The target is demethylmenaquinone methyltransferase from Planctomycetia.

Target sequence: MRPTVSDSTAAHHESNRHFYDRIANAYDLIADSNERAARQTGVRALALKPGESVLELGFGTGNEVLDLAALVGAEGKVAGIDISSGMLAVSQRKLAEAVPAPQAPIDLRLGDARSLPFADNTFDAAYTSFTLELFPEGDIPLVLAEARRVLKPGGRIGIVSMATVRPGNRVSGLEKTYIWMHRHFPHLVDCRPIDTEALVSAAGFEVASCEDLEIWTMPVRVVIGRK

Starting minibinder: MISEKEFAKESKEFFEEVLSNTPEDQQLGYVRFAMRMHIDGFLSAESSGNLTPEEFRLFELALELLFELNEEVKERKKQ

Backbone model:
């Protein structure tokens, strides 16, 4: 959307800010459930230490960015990549308003995780939640290859995602909703459960841990992969 | 091309039908998961540059409807 819009910058910024604030509010409603607990489980499983450098792929509204910054502390650093300029604006405002202010340097960038703007062997850890399933299935290996490239040897990635565990276990209302959405939004990218452990292993990571969770009957998996 | 008014009406009817067939203790979870589906789909489509102004507006309407449904279901659960 934003790349195709022109003209009145001031009026456009105010309108877009309101819309992305609504998105952030919706994510907050979702996060008042087991979803936030699942994301926090993923962050804790990374076992970040003070002084480490960590990259978040798909930082969304920036909630985990603040958690990561607190864990790595003043001697560490946090980077983040999100393809949405609207989410970048929301996250930057959240950072500016954070109390207490984060002591770790934070570097949030607009970008595509399929081609990360970082050098090889840069980060101690990477984190991503509910982001890989947004990519076309054939692109997920590219994202994981890039994550592996920018991780230091011995570094790790923590992934929280909707996971495939039991075919046909979805509520029929969700299946109808997928169909309805594709009928009305033909350019919609499929957001579907993924086989996280298999994808991580195929990308050349050693699966260090795998924890199964549920969000309202949907399987969620936390996977730690080591480079 | 579906008008905004027609889309809003059809969307409300669709979600209410799904909710009427969803156990009461699962209705709030459904609404919030539907929000995630819409937002994730929108952000992915936006990144590809494929959204028209009309599609953008339809996403806005769907999201606002889901906010309304979240409040309606939440109010029902308070009793």
């Amino acid at each position: 959307m934003r790349p195709t819009v022109s003209d009145s910058t001031a009026a456009h910024h105010e309108s877009n800010r309101h819309f992305y604030d609504r998105i952030a509010n919706a994510y907050d409603l979702i996060a008042d459930s087991n979803e936030r607990a699942a994301r926090q489980t993923g962050v804790r499983a990374l076992a970040l230490k003070p002084g480490e450098s960590v990259l978040e792929l798909g930082f969304g509204t920036g909630n985990e960015v603040l958690d990561l910054a607190a864990l790595v502390g003043a001697e560490g650093k946090v980077a983040g990549i999100d393809i949405s300029s609207g989410m970048l604006a929301v996250s930057q405002r959240k950072l500016a308003e954070a109390v207490p202010a984060p002591q770790a340097p934070i570097d949030l960038r607009l970008g595509d995780a399929r081609s990360l703007p970082f050098a090889d062997n840069t980060f101690d850890a990477a984190y991503t939640s509910f982001t890989l399933e947004l990519f076309p299935e054939g692109d997920i290996p590219l994202v994981l290859a890039e994550a592996r490239r920018v991780l230091k040897p011995g570094g790790r990635i923590g992934i929280v995602s909707m996971a495939t565990v039991r075919p046909g276990n979805r509520v029929s209302g969700l299946e109808k909703t997928y169909i309805w959405m594709h009928r009305h939004f033909p350019h919609l990218v499929d957001c579907r459960p993924i086989d996280t452990e298999a994808l991580v292993s195929a990308a050349g990571f050693e699966v260090a841990s795998c924890e199964d969770l549920e969000i309202w009957t949907m399987p969620v998996r936390v996977v730690i992969g080591r480079k | 091309m579906i008008s905004e008014k027609e889309f809003a009406k059809e969307s409300k009817e669709f979600f209410e039908e799904v909710l009427s067939n969803t156990p009461e203790d699962q209705q709030l979870g459904y609404v919030r998961f539907a929000m995630r589906m819409h937002i994730d789909g929108f952000l992915s489509a936006e990144s590809s540059g494929n959204l028209t102004p009309e599609e953008f507006r339809l996403f806005e309407l769907a999201l606002e409807l889901l906010f309304e449904l979240n409040e309606e279901v939440k109010e029902r659960k308070k009793q």

None of these binders has been made or tested; the structures and binding effects are all predictions.

Q: Binder E10 grazes target H184, binder I39 rests on target Y27, and binder F42 lies against target F19, Y20 and I23. How is predicted binding affected by E10->Y + I39->Y + F42->Y?

A: Very negatively, so the starting design remains the parent. The mutant has no reliable modelled placement on the target. Three new tyrosines may be more than the interface can accommodate, but none can be singled out.

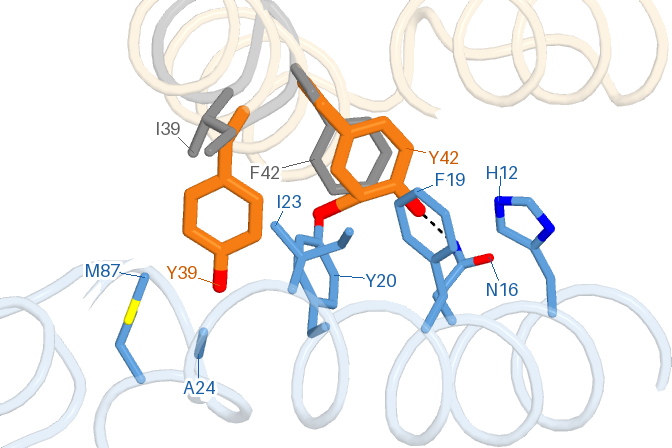
F42->Y and I39->Y near target F19, Y20 and I23, with old side chains gray, new ones orange and target residues blue. Here and below, any dashes link polar atoms that lie close in one sampled model; the text goes by what most predictions agree on, which may be fewer bonds.

Q: Binder G29 brushes target W216, binder M35 meets target L29, and binder L63 only just reaches target F19 and I23. If G29->D + M35->R + L63->F were the only difference from the parent, would predicted binding remain the same?

A: Yes, roughly, and the parent stays. Binder D29 settles against target W216 and binder F63 against target F19, R22, I23 and A26. Binder R35 hardly engages, and binder H38 leaves target W180 and M181, so gains and losses may cancel.

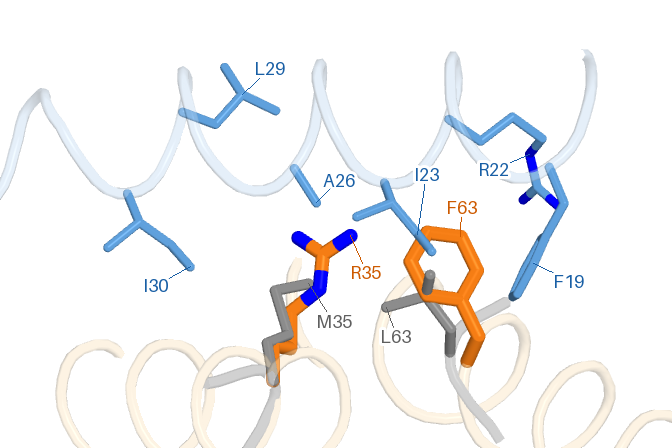
L63->F and M35->R near target F19, R22, I23, A26 and L29.

Q: Binder Y30 rests on target L174 and hydrogen-bonds to T177, while binder L63 makes only glancing contacts. Suppose Y30->I + L63->M were present. Would the binder be predicted to become a poorer one?

A: Yes, a poorer one, so both mutations are dropped. Binder I30 merely skims the target, and M63 finds no lasting partner. Isoleucine lacks tyrosine's reach and hydroxyl, a plausible cause of the decline.

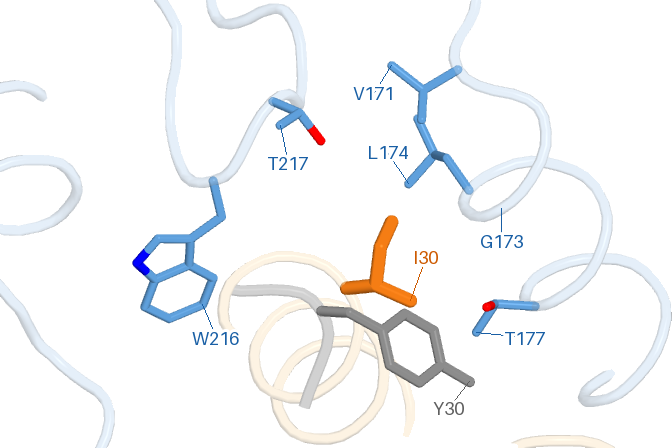
Y30->I near target G173, L174 and T177.

Q: Binder R32, I39 and L51 touch target L29, Y27 and M1, respectively. Could you say whether R32->K + I39->Y + L51->V is favourable for predicted binding?

A: Unfavourable, and the parent is kept. Binder K32 hydrogen-bonds to the backbone of target L29, but binder V51 loses touch. Binder Y39 shifts to target Y20 and I23, and binder D40 loses its hydrogen bond to target Y27. Both mutants with tyrosine at 39 do badly, suggesting the ring fits awkwardly.

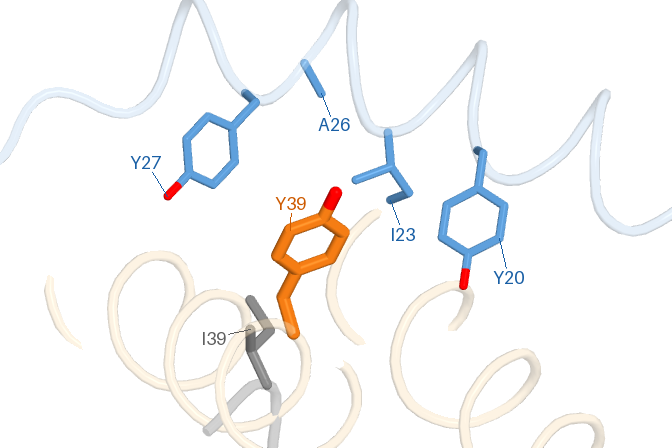
I39->Y near target Y20, I23 and Y27.

Q: Binder F33 sits against target M162, L174 and M218, binder M35 against target L29, and binder E10 at the edge of target H184. Is the predicted effect of E10->F + F33->Y + M35->V on affinity positive, negative or null?

A: Strongly negative, and nothing is carried forward. No dependable complex emerges, so contacts cannot explain the result. A hydroxyl may be unwelcome in the greasy site around binder position 33, though both severe failures so far also put a ring at position 10.

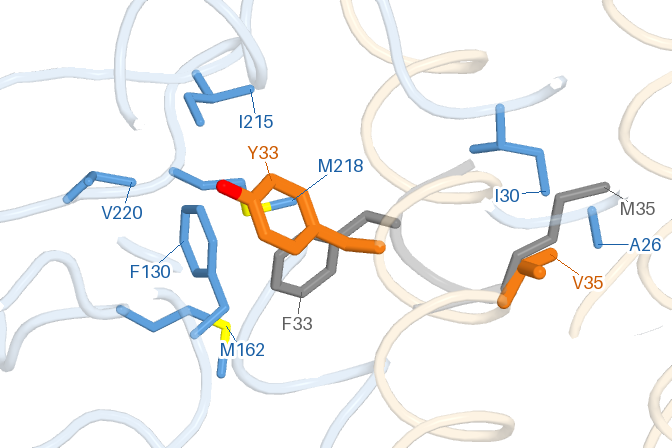
F33->Y and M35->V near target A26, I30, M162 and M218.

Q: Binder F15 touches target W180, binder L43 touches target I23, Y27 and M87, and binder E46 hydrogen-bonds to target Y20. What happens to predicted binding in the F15->W + L43->F + E46->H mutant?

A: It likely stays put, as does the parent. Binder W15 adds target T177, and binder F43 meets target Y20, Y27 and M87, but binder H46 has no regular partner. The larger rings may offset the lost polar contact.

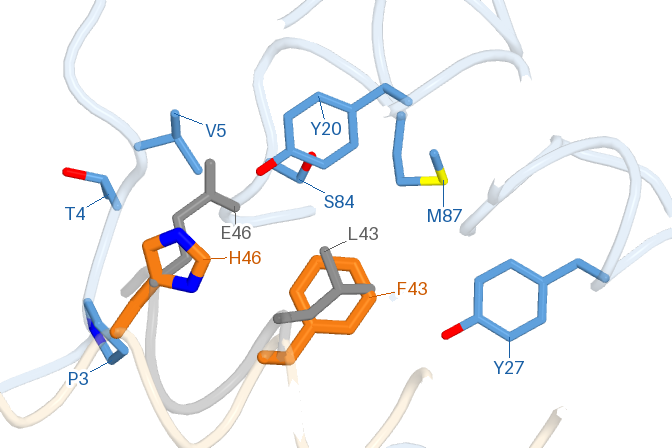
L43->F and E46->H near target Y20, Y27, S84 and M87.

Q: Binder G29, on the second helix, brushes target W216, and binder S47, farther along it, touches target I83. How is predicted binding affected by G29->D + S47->I?

A: Positively, and this mutant becomes the parent. Binder D29 lies against target W216 and hydrogen-bonds to it. Binder I47 nestles against target L134 and F135, and its backbone hydrogen-bonds to target R114. A branched hydrocarbon probably covers this oily loop better than serine, though either mutation could carry the gain.

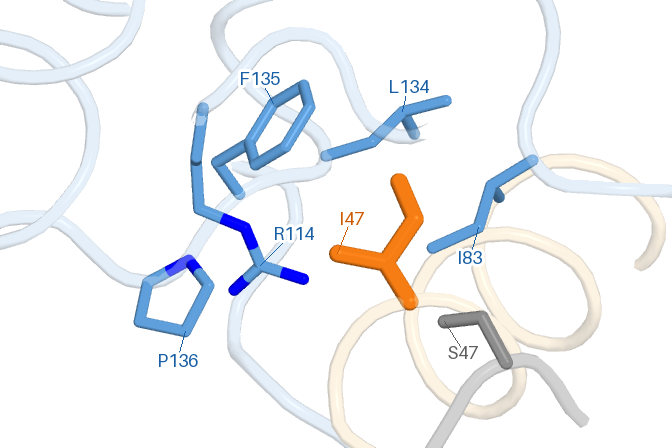
S47->I near target I83, R114, L134 and F135.

Q: In the new parent, binder M35 lies on target A26 and L29, and binder E60 on target F19. If M35->Q + E60->D were the only difference, would predicted binding remain the same?

A: No, it would decrease, so the parent stands. Binder D60 keeps target F19 and adds a salt bridge to R22, but binder Q35 disengages and binder R32 leaves target L29. Uncovering that leucine may be the cost, although arginine at 35 was tolerated alongside other mutations.

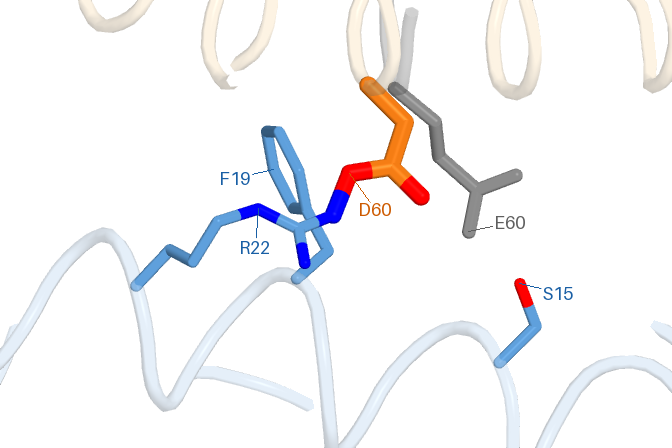
E60->D near target S15, F19 and R22.

Q: Binder F14 covers target K176, T177 and W180, binder F67 spans target R22, N25, A26 and L29, and binder N70 grazes that same leucine. Suppose F14->H + F67->L + N70->Y were present. Would predicted binding become poorer?

A: Yes, poorer, and the mutant is set aside. Binder H14 keeps its neighbours and adds a hydrogen bond to target T177. Binder L67 retains only target R22 and A26, while binder Y70 reaches target L29. These contacts do not clearly explain the decline.

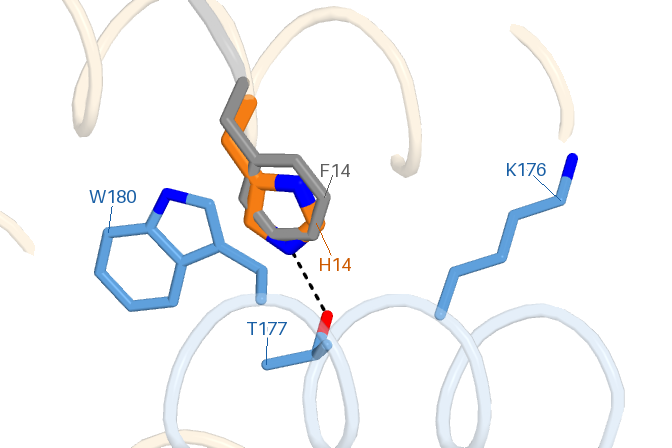
F14->H near target K176, T177 and W180.

Q: Binder F14 covers target K176, T177 and W180. Binder E55 and L58 both touch target F185, and binder E55 also hydrogen-bonds to target H187. Would you call F14->H + E55->I + L58->N favourable for predicted binding?

A: Yes, favourable, and all three pass into the new parent. Binder H14 again hydrogen-bonds to target T177, while binder I55 and N58 both touch target F185. Histidine offers a flat ring with polar atoms, and isoleucine may suit a phenylalanine neighbour better than glutamate does. Since F14->H also appears in a losing mutant, its companions evidently matter.

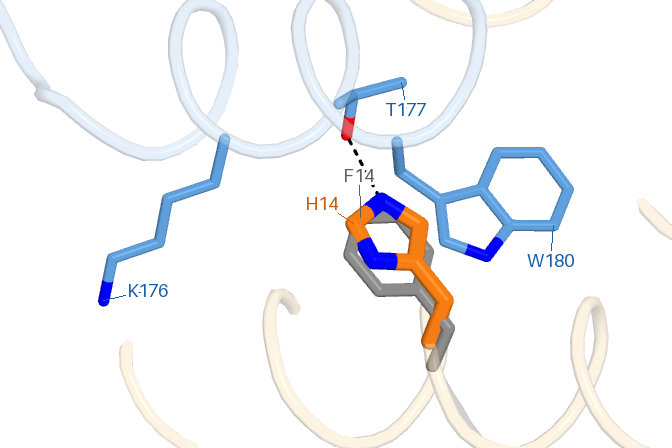
F14->H beside target K176, T177 and W180.

Q: Binder D29 hydrogen-bonds to target W216, binder F42 lies against target F19, Y20 and I23, and binder F59 touches target F185. Is the predicted effect of D29->N + F42->W + F59->A on affinity positive, negative or null?

A: Strongly negative, so the parent is unchanged. Binder N29 still touches target W216 but loses the hydrogen bond, and binder A59 scarcely reaches the target. Binder W42 adds target M87, yet binder E46 loses its hydrogen bonds to target Y20 and S84. Crowding at 42 and a hollow at 59 may both contribute.

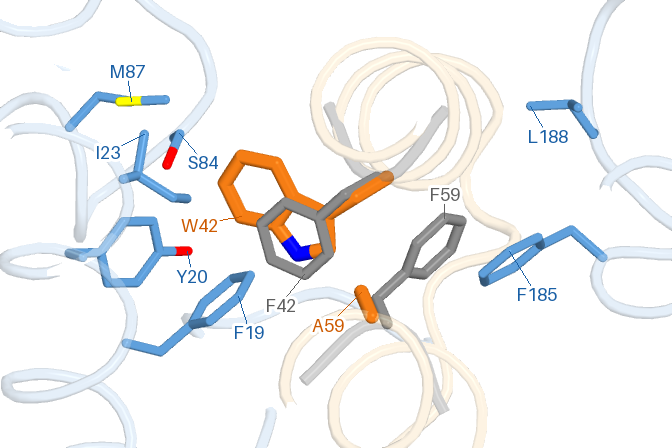
F42->W and F59->A near target F19, Y20, I23, M87 and F185.

Q: Binder A45 just reaches target L188, and binder E60 rests on target F19. What happens to predicted binding in the A45->T + E60->D mutant?

A: It likely stays put, and neither mutation is kept. Binder T45 remains peripheral, while binder D60 again forms a salt bridge with target R22, to no evident benefit. This makes M35->Q the likelier culprit in the earlier mutant containing E60->D.

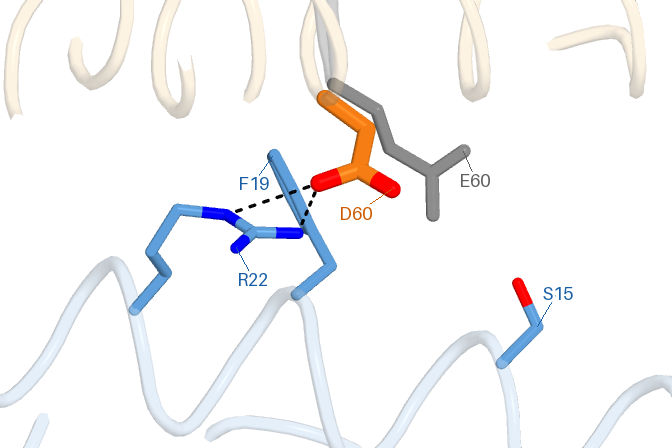
E60->D beside target S15, F19 and R22.

Q: Binder H38 touches target M181, binder E46 hydrogen-bonds to target Y20 and S84, and binder F56 rests on target N16 and F19. How is predicted binding affected by H38->V + E46->Q + F56->E?

A: Positively, making this the new parent. Binder V38 leans on target W180, which also gains contact with binder A62 and a hydrogen bond from binder S11. Binder Q46 keeps the bond to target Y20, while binder E56 hardly touches the target. Closer packing around the tryptophan may be the benefit, but no mutation is tested alone.

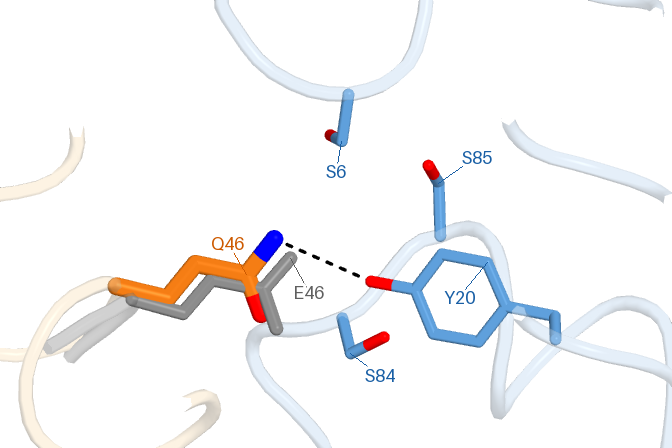
E46->Q near target Y20, S84 and S85.

Q: Binder F15 touches target W180, binder F42 lies against target F19, Y20 and I23, and binder E56 skims target H12, N16 and F19. If F15->V + F42->Q + E56->Y were the only difference from the parent, would predicted binding remain the same?

A: No, it would decrease, and the parent is retained. Binder V15, S11 and V38 lose contact or bonding with target W180. Binder Q42 hydrogen-bonds to target Y20 but gives up I23, and binder Y56 settles on target N16 and F19. The new contacts apparently cannot replace the lost nonpolar packing.

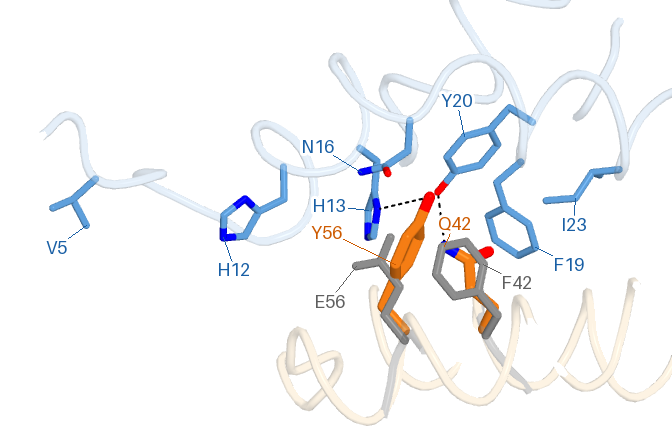
F42->Q and E56->Y near target N16, F19, Y20 and I23.

Q: Binder K5 has no regular target partner, binder M35 lies on target A26 and L29, and binder L43 touches target M87 and L134. Suppose K5->E + M35->Q + L43->I were present. Would predicted binding become poorer?

A: Yes, poorer, so these are discarded. Binder E5 stays out of contact, binder Q35 only grazes target A26, and binder I43 loses target M87. Binder R32 again leaves target L29, strengthening the suspicion that glutamine at 35 loosens this patch.

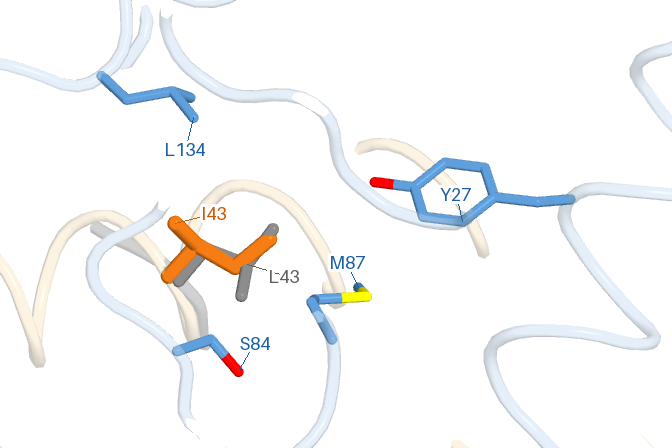
L43->I near target Y27, M87 and L134.

Q: Binder F33 touches target M162, L174, W216 and M218, and binder F67 spans target R22, N25, A26 and L29. Is F33->M + F67->Q a favourable change for predicted binding?

A: It is neutral, and the parent stays. Binder M33 keeps all but target M162, suggesting that a flexible hydrophobic chain can stand in for the ring. Binder Q67 trades broad packing for hydrogen bonds to the side chain and backbone of target R22.

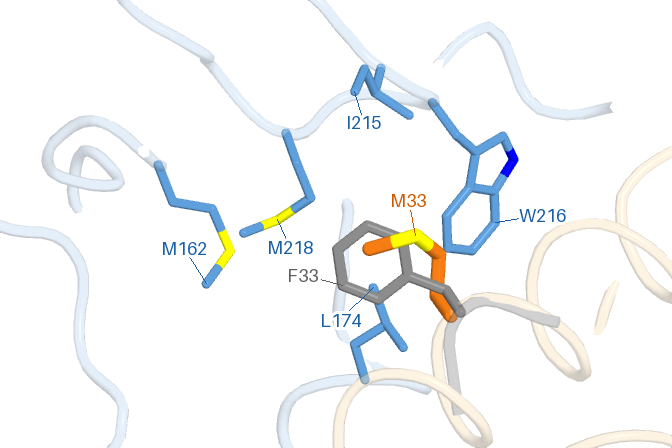
F33->M near target M162, L174, W216 and M218.

Q: With binder F33 still in that hydrophobic site and binder F67 still across target R22, N25, A26 and L29, is the predicted effect of F33->M + F67->L on affinity positive, negative or null?

A: Null, so the parent remains. Binder M33 behaves as before, and binder L67 keeps target R22 and A26. Position 67 seems tolerant, which shifts suspicion toward N70->Y in the earlier mutant with F67->L.

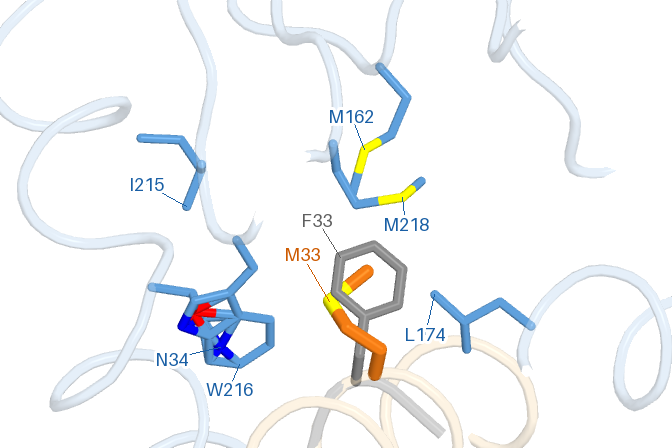
F33->M beside target M162, L174, I215, W216 and M218.

The best design overall carries F14->H + G29->D + H38->V + E46->Q + S47->I + E55->I + F56->E + L58->N. It is predicted to bind far better than the starting design, with a confidently modelled interface.

Final sequence: MISEKEFAKESKEHFEEVLSNTPEDQQLDYVRFAMRMVIDGFLSAQISGNLTPEIERNFELALELLFELNEEVKERKKQ

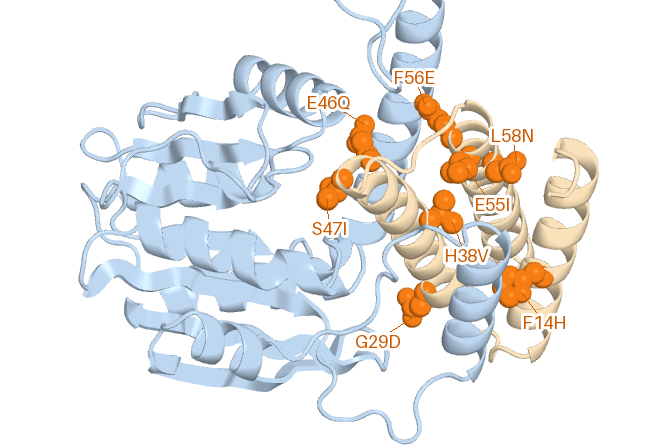
The whole final complex, with the target pale blue, the binder pale orange and side chains that differ from the start as orange spheres.

For this target, the predictions favor broad nonpolar coverage, supported by well-placed hydrogen bonds. Target W180 is surrounded by binder F7, S11, H14, F15, V38 and A62, with a large ring preferred at 15. Target F19, Y20 and I23 suit binder F42, and target F185 is covered by binder I55 and F59. Binder position 33 takes phenylalanine or methionine against target L174, W216 and M218, while isoleucine at 47 suits target L134 and F135. The favored polar links join binder H14 and Y30 to target T177, binder D29 to target W216, and binder Q46 to target Y20.

Because mutations always came in groups, the cautions are inferences too. The predictions favor avoiding rings at binder position 10, tyrosine at 33 or 39, glutamine at 35, replacement of F42, and smaller side chains at 15, 30 or 59. An extra salt bridge to target R22 brings no clear predicted gain.